# Editing a nanobody against a DUF4298 domain-containing protein

A helical surface that mixes exposed hydrocarbon with charged groups poses a chemical problem: a binder must cover the nonpolar side chains without leaving nearby charges deprived of both water and partners. The target here, a bacterial DUF4298 domain-containing protein, presents such a surface to a nanobody. Every structure and binding outcome below is computed, and none is measured.

Target sequence: MKVLDKLKLLKEAYSDEVELDRVLGKLLDIVLSQYRLRLERYNEELQKFEARYGMKSDEFYRRFEAGELGDAMDFFEWAGLYELRLDILEKIHRLESAS

Starting nanobody: AVQLQASGGGFVQPGGSLRLSCAASGFTFILANMGWFRQAPGKEREFVSYISGGKDKAYYEDSVKGRFTISRDNSKNTVYLQMNSLRAEDTATYYCAALAFDVRKMRIERYWGQGTQVTVSS

The predicted pose of the binder on its target:
């Protein structure tokens, strides 16, 4: 059964669009909760690098992109984690802004 | 199970080109940051290149910048490293690596492939 077929069946099952809207809202809340848990895990990993190097990740990233920090293996892992965090923050923002 | 299978290594003369491939399975590829690392005999493993999830940004170690290009094909769950203008000092075992969020464990996992040999010699 394709996604559009499932959506059609849901629309038919809920004669009141207000109730269907409420149910779909709950599904989006589940997605948002999953994104927030992922963000928390990214922040935990970033905090380990912040503690090791005595620098906040935002400052690290600006200096890393500017080429000021060299090529240490930790810095490429730290930058990769920072990028994952930026991506999930954007996804969270999109869901929150749709309200 | 997570698998990262690197291929495309070989013997090439200085100035030549090779394209490495790394096929990934067992994790959500589009959410992963993918990278290439290398290790020459008697040396420590070093960073070569890294590409963020969604193909937004690529990073390169200084000595390969302008010669190597990392890319990904999310439809094939594969990351590539195009290596041009190869030099003798590029000789190493090249390892594919992933930094991925594991949705079942709800945590960041780091995965390594077996490696593929690149030998640049006249």
């Amino acid at each position: 059964m394709k996604v559009l077929d499932k959506l059609k069946l849901l629309k038919e099952a809920y004669s009141d669009e207000v109730e269907l809207d409420r149910v779909l809202g709950k599904l989006l809340d589940i997605v948002l909760s999953q994104y927030r848990l992922r963000l928390e895990r990214y922040n935990e990993e970033l905090q380990k690098f912040e503690a090791r190097y005595g620098m906040k990740s935002d400052e690290f990233y600006r200096r890393f992109e500017a080429g000021e920090l060299g090529d240490a293996m930790d810095f490429f892992e730290w930058a990769g984690l920072y990028e994952l965090r930026l991506d999930i923050l954007e996804k969270i923002h999109r869901l929150e802004s749709a309200s | 199970a997570v698998q990262l299978q690197a291929s495309g290594g070989g013997f090439v003369q200085p100035g030549g080109s090779l394209r490495l491939s790394c096929a990934a399975s067992g994790f959500t590829f589009i959410l992963a940051n993918m990278g290439w690392f290398r290790q020459a005999p008697g040396k420590e493993r070093e960073f070569v290149s890294y590409i963020s999830g969604g193909k937004d940004k690529a990073y390169y170690e200084d000595s390969v910048k302008g010669r190597f290009t990392i890319s990904r094909d999310n439809s094939k769950n594969t990351v590539y490293l195009q290596m041009n203008s190869l030099r003798a000092e590029d000789t190493a075992t090249y390892y594919c690596a992933a930094l991925a969020f594991d949705v079942r464990k709800m945590r960041i996992e780091r995965y390594w492939g077996q490696g593929t040999q690149v030998t640049v010699s006249s």

Numbering is sequential along each chain and follows no antibody scheme. Each variant is made from the parent, the best design so far, and compared with it.

## S52G+Y59Q+F101V

In the binder's CDR2, S52 grazes target E83, while Y59 hydrogen-bonds to target Y61 and E83 and rests against F64 and F76. In CDR3, F101 lies against target R38, R41 and Y42.

The short version for these edits: likely worse binding. No reliable pose emerges, so the loss of two aromatic contact surfaces is only a plausible cause.

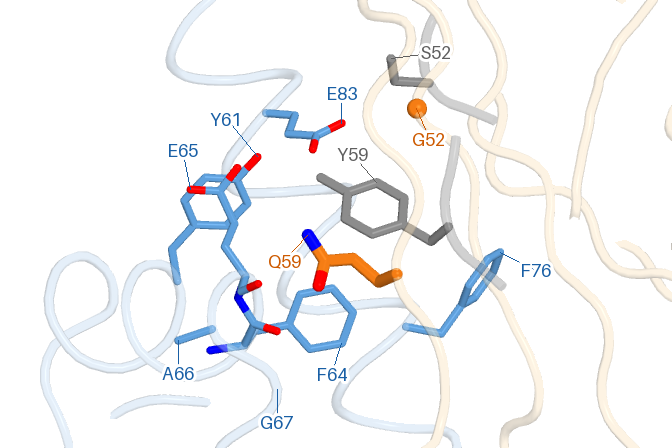
Y59Q and S52G near target Y61, F64, F76 and E83, with old side chains gray, new ones orange and target residues blue. Here and below, any dashes link polar atoms that lie close in one sampled model; the text counts only contacts that most of the models share.

## N33F+Y50N+L99F

CDR1 residue N33 hydrogen-bonds to the backbone of target G80 and touches L84. Binder Y50 covers target G80, and binder L99 meets target L81 and L84.

Relative to the parent, the combination is likely neutral for binding. All three new side chains reach target F76, but the backbone hydrogen bond disappears, suggesting offsetting effects. The parent stays.

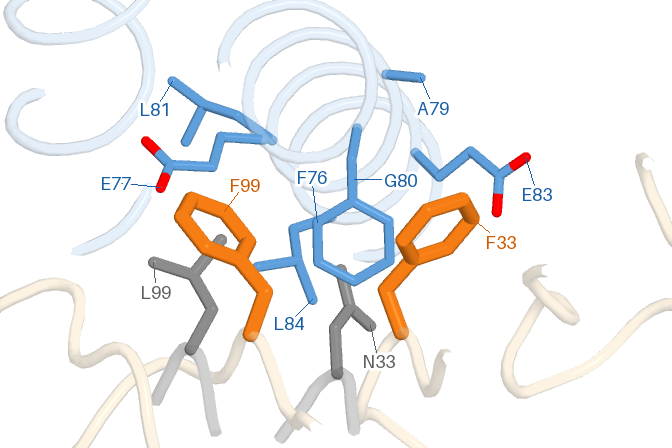
N33F and L99F beside target F76, G80, L81 and L84.

## K57V+L99N+R107E

Binder K57 forms a salt bridge with target E65 and a hydrogen bond with Y61. Binder L99 meets the two target leucines, and R107 skims target R41.

Here binding is predicted to be diminished. The complex cannot be placed with confidence, but losing a charge pair and setting an amide against leucines could both be costly.

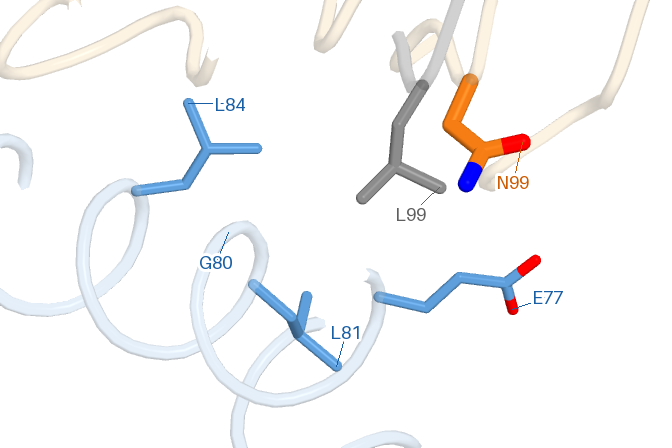
L99N near target E77, G80, L81 and L84.

## M106Q

In CDR3, M106 leans on target L37, and its backbone hydrogen-bonds to target R41.

Bearing M106Q, the binder is expected to bind with about unchanged strength, and the edit is not kept. Glutamine preserves both contacts, probably because its reach resembles methionine's and the hydrogen bond uses the main chain.

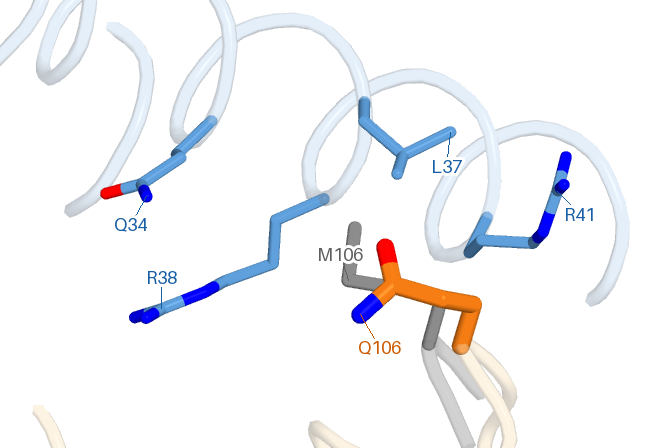
M106Q beside target L37, R38 and R41.

## L99M+F101D+I108H

Binder L99 touches target L81 and L84, F101 covers target R38, R41 and Y42, and I108 sits among target Y42, E45 and L81.

Assuming the binder acquires these edits, the complex is predicted to be less stable. Its geometry is uncertain. Aspartate might attract the arginines, but it offers little to replace a ring's packing surface.

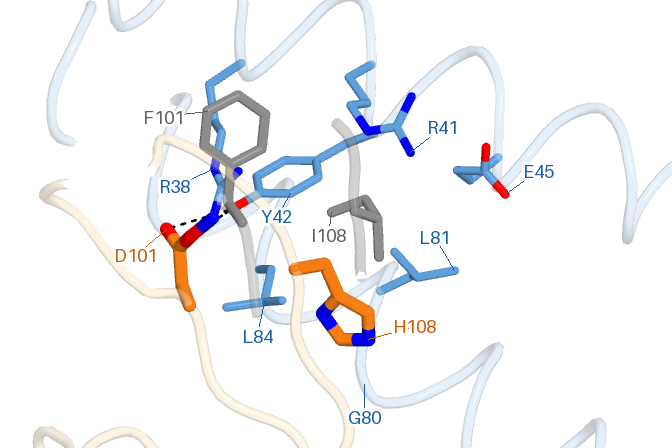
I108H and F101D near target R38, R41, Y42 and E45.

## S52Y+M106A+I108H

Binder S52 lies at the edge of target E83, M106 engages target L37 and R41, and I108 contacts target Y42, E45 and L81.

In short, binding is likely much worse. No dependable pose shows why, although crowding by tyrosine and poorer CDR3 packing are possibilities.

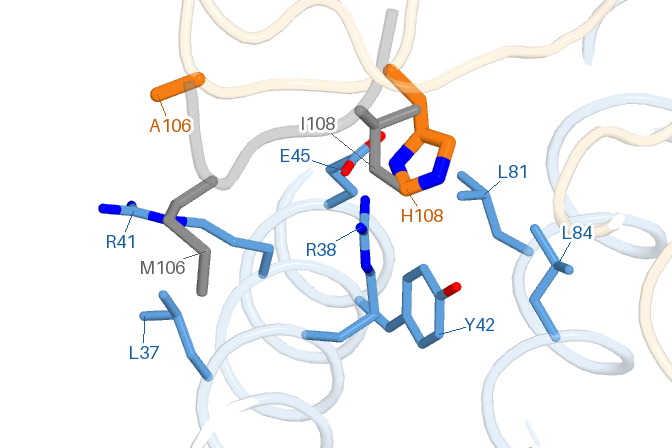
I108H and M106A near target L37, R41, Y42 and L81.

## L31T+G54I+L99M

Binder L31 brushes target R38, L84 and K91, G54 has no steady partner, and L99 rests on target L81 and L84.

These edits are likely beneficial for binding, and the variant becomes the parent. I54 now lies against target E83, L84 and D87, M99 spans target E77, G80 and L81, and T31 remains peripheral. Added packing may explain the gain: isoleucine supplies a side chain where there was none, and flexible methionine can cover the helix surface that a glycine leaves open. No single edit can be credited.

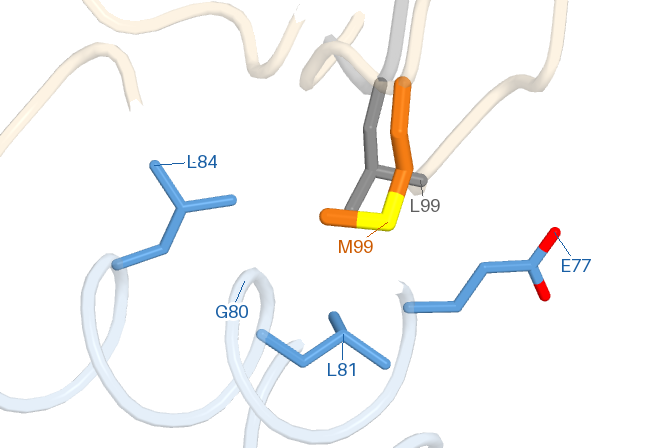
L99M against target E77, G80, L81 and L84.

## N33F+S52Q+F101H

In the new parent, N33 only grazes target G80, L81 and L84, S52 hydrogen-bonds to target E83, and F101 still covers target R38, R41 and Y42.

Here predicted binding is greatly diminished, with no trustworthy pose. N33F is tolerated in an earlier combination, which casts some suspicion on the other two edits, although the parent differs.

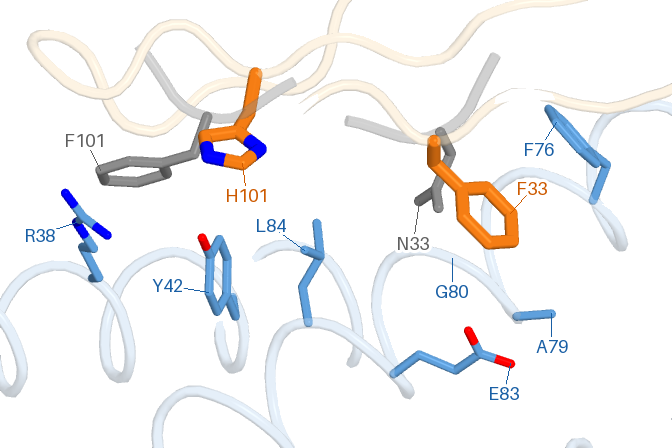
N33F and F101H near target R38, Y42, F76 and G80.

## S52N+V103T+I108T

Binder S52 hydrogen-bonds to target E83, V103 skims target R38, and I108 contacts target Y42, E45 and L81.

Bearing these substitutions, the binder is expected to bind less strongly. N52 keeps the hydrogen bond and T103 stays marginal, but T108 retains only target L81. Packing lost without enough compensation may be responsible.

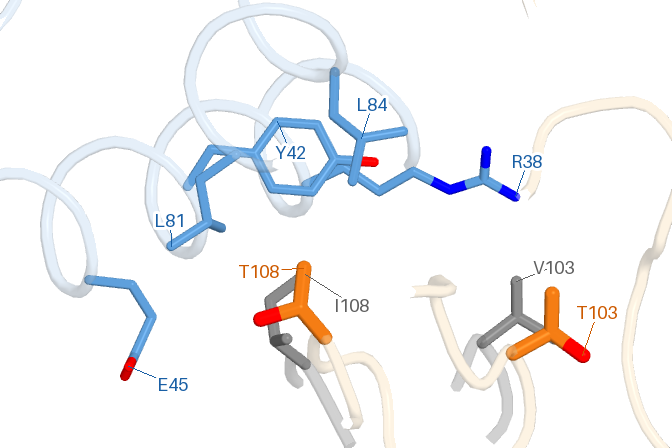
I108T and V103T near target R38, Y42, E45 and L81.

## I30S+N33A+F101Y

Binder I30 makes no steady contact, N33 lies loosely by target G80, and F101 meets target R38, R41 and Y42.

With these edits, the modelled complex is about as stable as before, and the parent stays. The pose shifts and A33 makes only glancing contacts, yet Y101 still covers target R38 and Y42. Either six-membered ring seems to suit that patch.

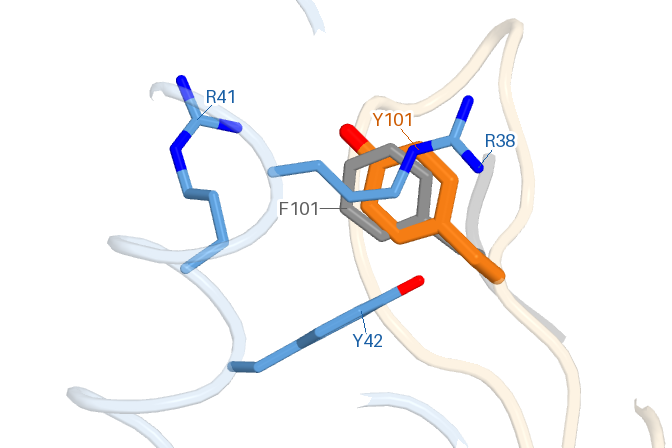
F101Y against target R38, R41 and Y42.

## Y59H+F101I+I108V

Binder Y59 now rests on target F64 and F76 and hydrogen-bonds to E65. Binder F101 and I108 both touch target Y42.

The short version for this set: likely much worse binding. H59 scarcely reaches the target, I101 leaves both target arginines, and V108 loses target E45. Thinning the contacts of CDR2 and CDR3 together probably accounts for the drop.

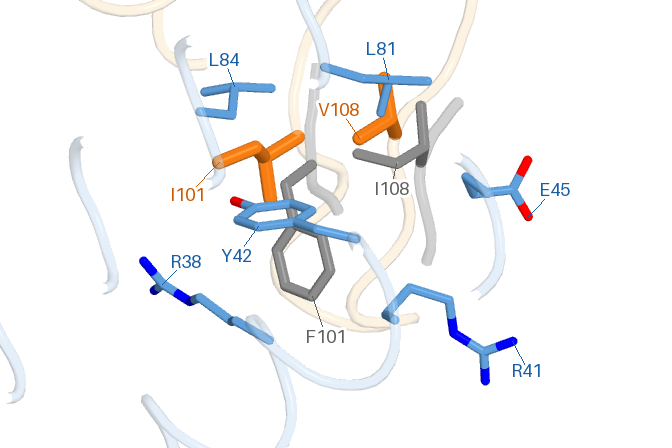
I108V and F101I near target R38, R41, Y42 and L81.

## M106Q on the current parent

Binder M106 again touches target L37 and hydrogen-bonds through its backbone to R41.

Relative to this parent, M106Q is likely detrimental to binding. Both interactions persist, so the contacts do not explain why the outcome differs from the earlier one.

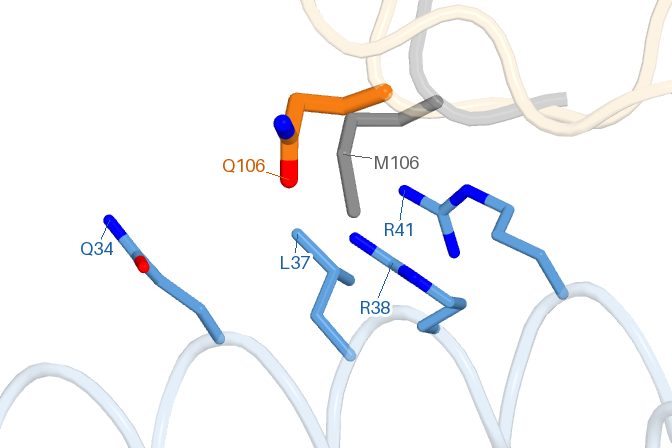
M106Q near target Q34, L37 and R41.

## T31H+M106I+I108H

Binder T31 brushes target L84, M106 engages target L37 and R41, and I108 meets target Y42, E45 and L81.

Here computed binding is sharply diminished. H31 has no steady partner, I106 touches target R41 without the hydrogen bond, and H108 moves to target E77. Binder M99 and F101 also lose contacts, suggesting a wider disturbance of CDR3.

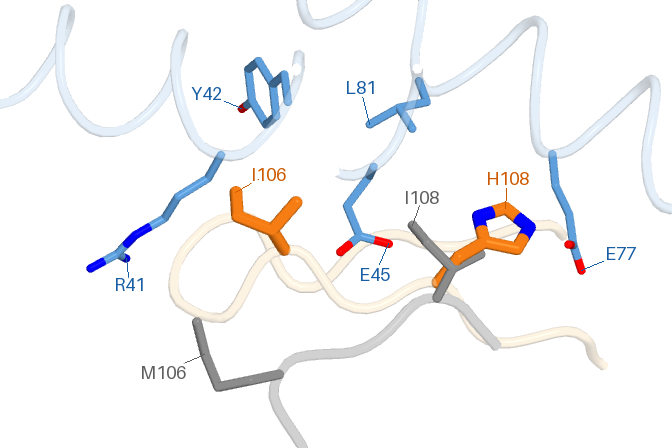
M106I and I108H near target R41, Y42 and E77, with the old binder laid onto the new pose.

## T31D+Y50S+R110Y

Binder T31 grazes target L84, Y50 rests on target F76, and CDR3 residue R110 forms a salt bridge with target E77.

Assuming these edits, the complex is expected to be less stable. Each position keeps its neighbour, but the salt bridge goes, and binder F47 and Y59 leave target F76. That lost packing, or a more negative binder facing acidic residues, may contribute.

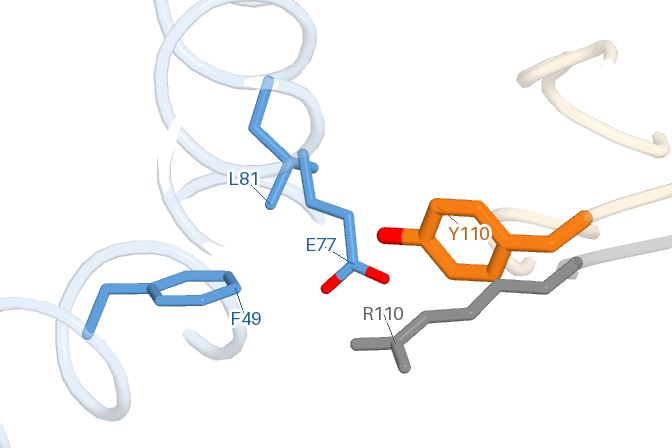
R110Y near target F49, E77 and L81.

## D56G

CDR2 residue D56 has no steady contact with the target.

The short version for D56G: likely better binding, and the edit is carried forward. Glycine makes no steady contact either, so direct interactions do not explain the gain. Reduced repulsion from the acidic surface or an easier loop turn is possible.

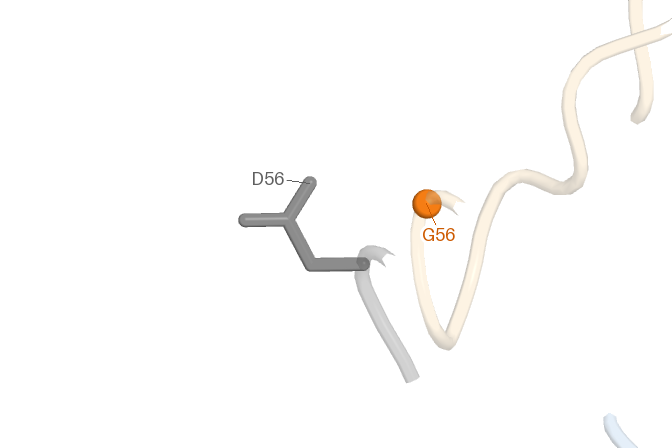
D56G, with no target residue close enough to be drawn.

## N33A+I108G+R110L

In this parent, N33 touches target G80, I108 meets target Y42, E45 and L81, and R110 forms salt bridges with target E45 and E77.

Together the edits are likely beneficial for binding, and all three are kept. A33 and G108 make only light contact, while L110 settles against target F76 and E77. The pose shifts, bringing framework F37 onto target F76 and framework R45 onto target M73. Smaller side chains may permit a new seating whose packing outweighs the lost salt bridges, but their individual effects are unresolved.

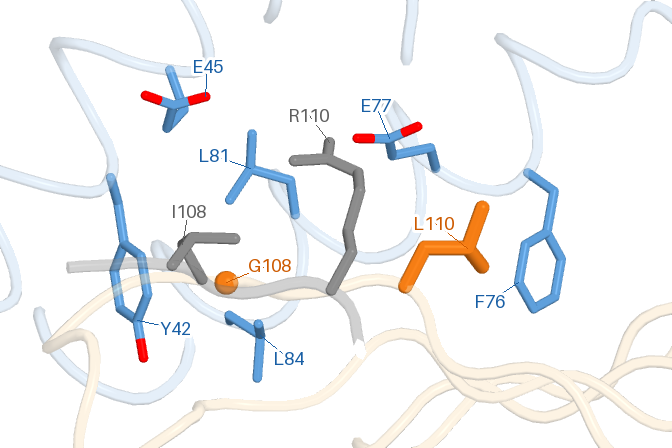
I108G and R110L near target Y42, E45, F76 and E77.

## G53A

The backbone of CDR2 residue G53 hydrogen-bonds to target E83.

Bearing G53A, the binder is predicted to bind about as strongly, and the parent stays. The hydrogen bond survives, suggesting that the loop has room for a methyl group but gains little from it.

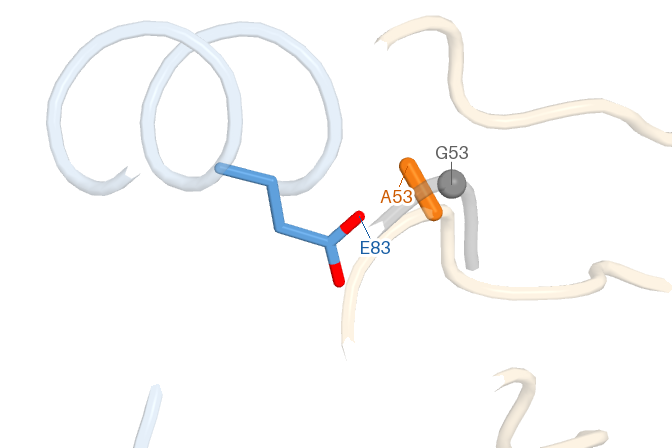
G53A beside target E83.

## What the target wants from a binder

The best design carries L31T+N33A+G54I+D56G+L99M+I108G+R110L. It is predicted to bind far better than the start, with a confidently modelled interface.

Final sequence: AVQLQASGGGFVQPGGSLRLSCAASGFTFITAAMGWFRQAPGKEREFVSYISGIKGKAYYEDSVKGRFTISRDNSKNTVYLQMNSLRAEDTATYYCAAMAFDVRKMRGELYWGQGTQVTVSS

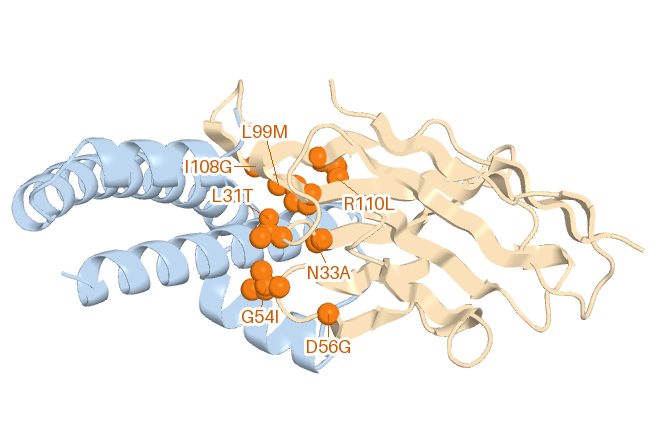
The final complex, with the target pale blue, the binder pale orange and side chains that differ from the start as orange spheres.

The predictions favor broad, mostly nonpolar cover over target M73, F76, G80 and L81, supplied by binder F37, A97, M99, L110 and W112. They also favor phenylalanine or tyrosine at binder position 101, against target R38 and Y42, and methionine at 106, against target L37.

In CDR2, the favored arrangement directs hydrogen bonds from Y50, S52 and the G53 backbone to target E83. Binder I54 adds aliphatic packing, Y59 sets a ring against target F64, and K55 pairs with target E65. Glycine is preferred to aspartate at binder position 56, the only gain traced to a single edit.

The predictions discourage replacing binder Y59, enlarging S52, placing aliphatic or small polar residues at 101, or putting histidine at 108, although this evidence comes from combined edits. Neither bulk at 108 nor a salt bridge at 110 appears essential: glycine and leucine there, together with alanine at 33, are favored in a shifted pose.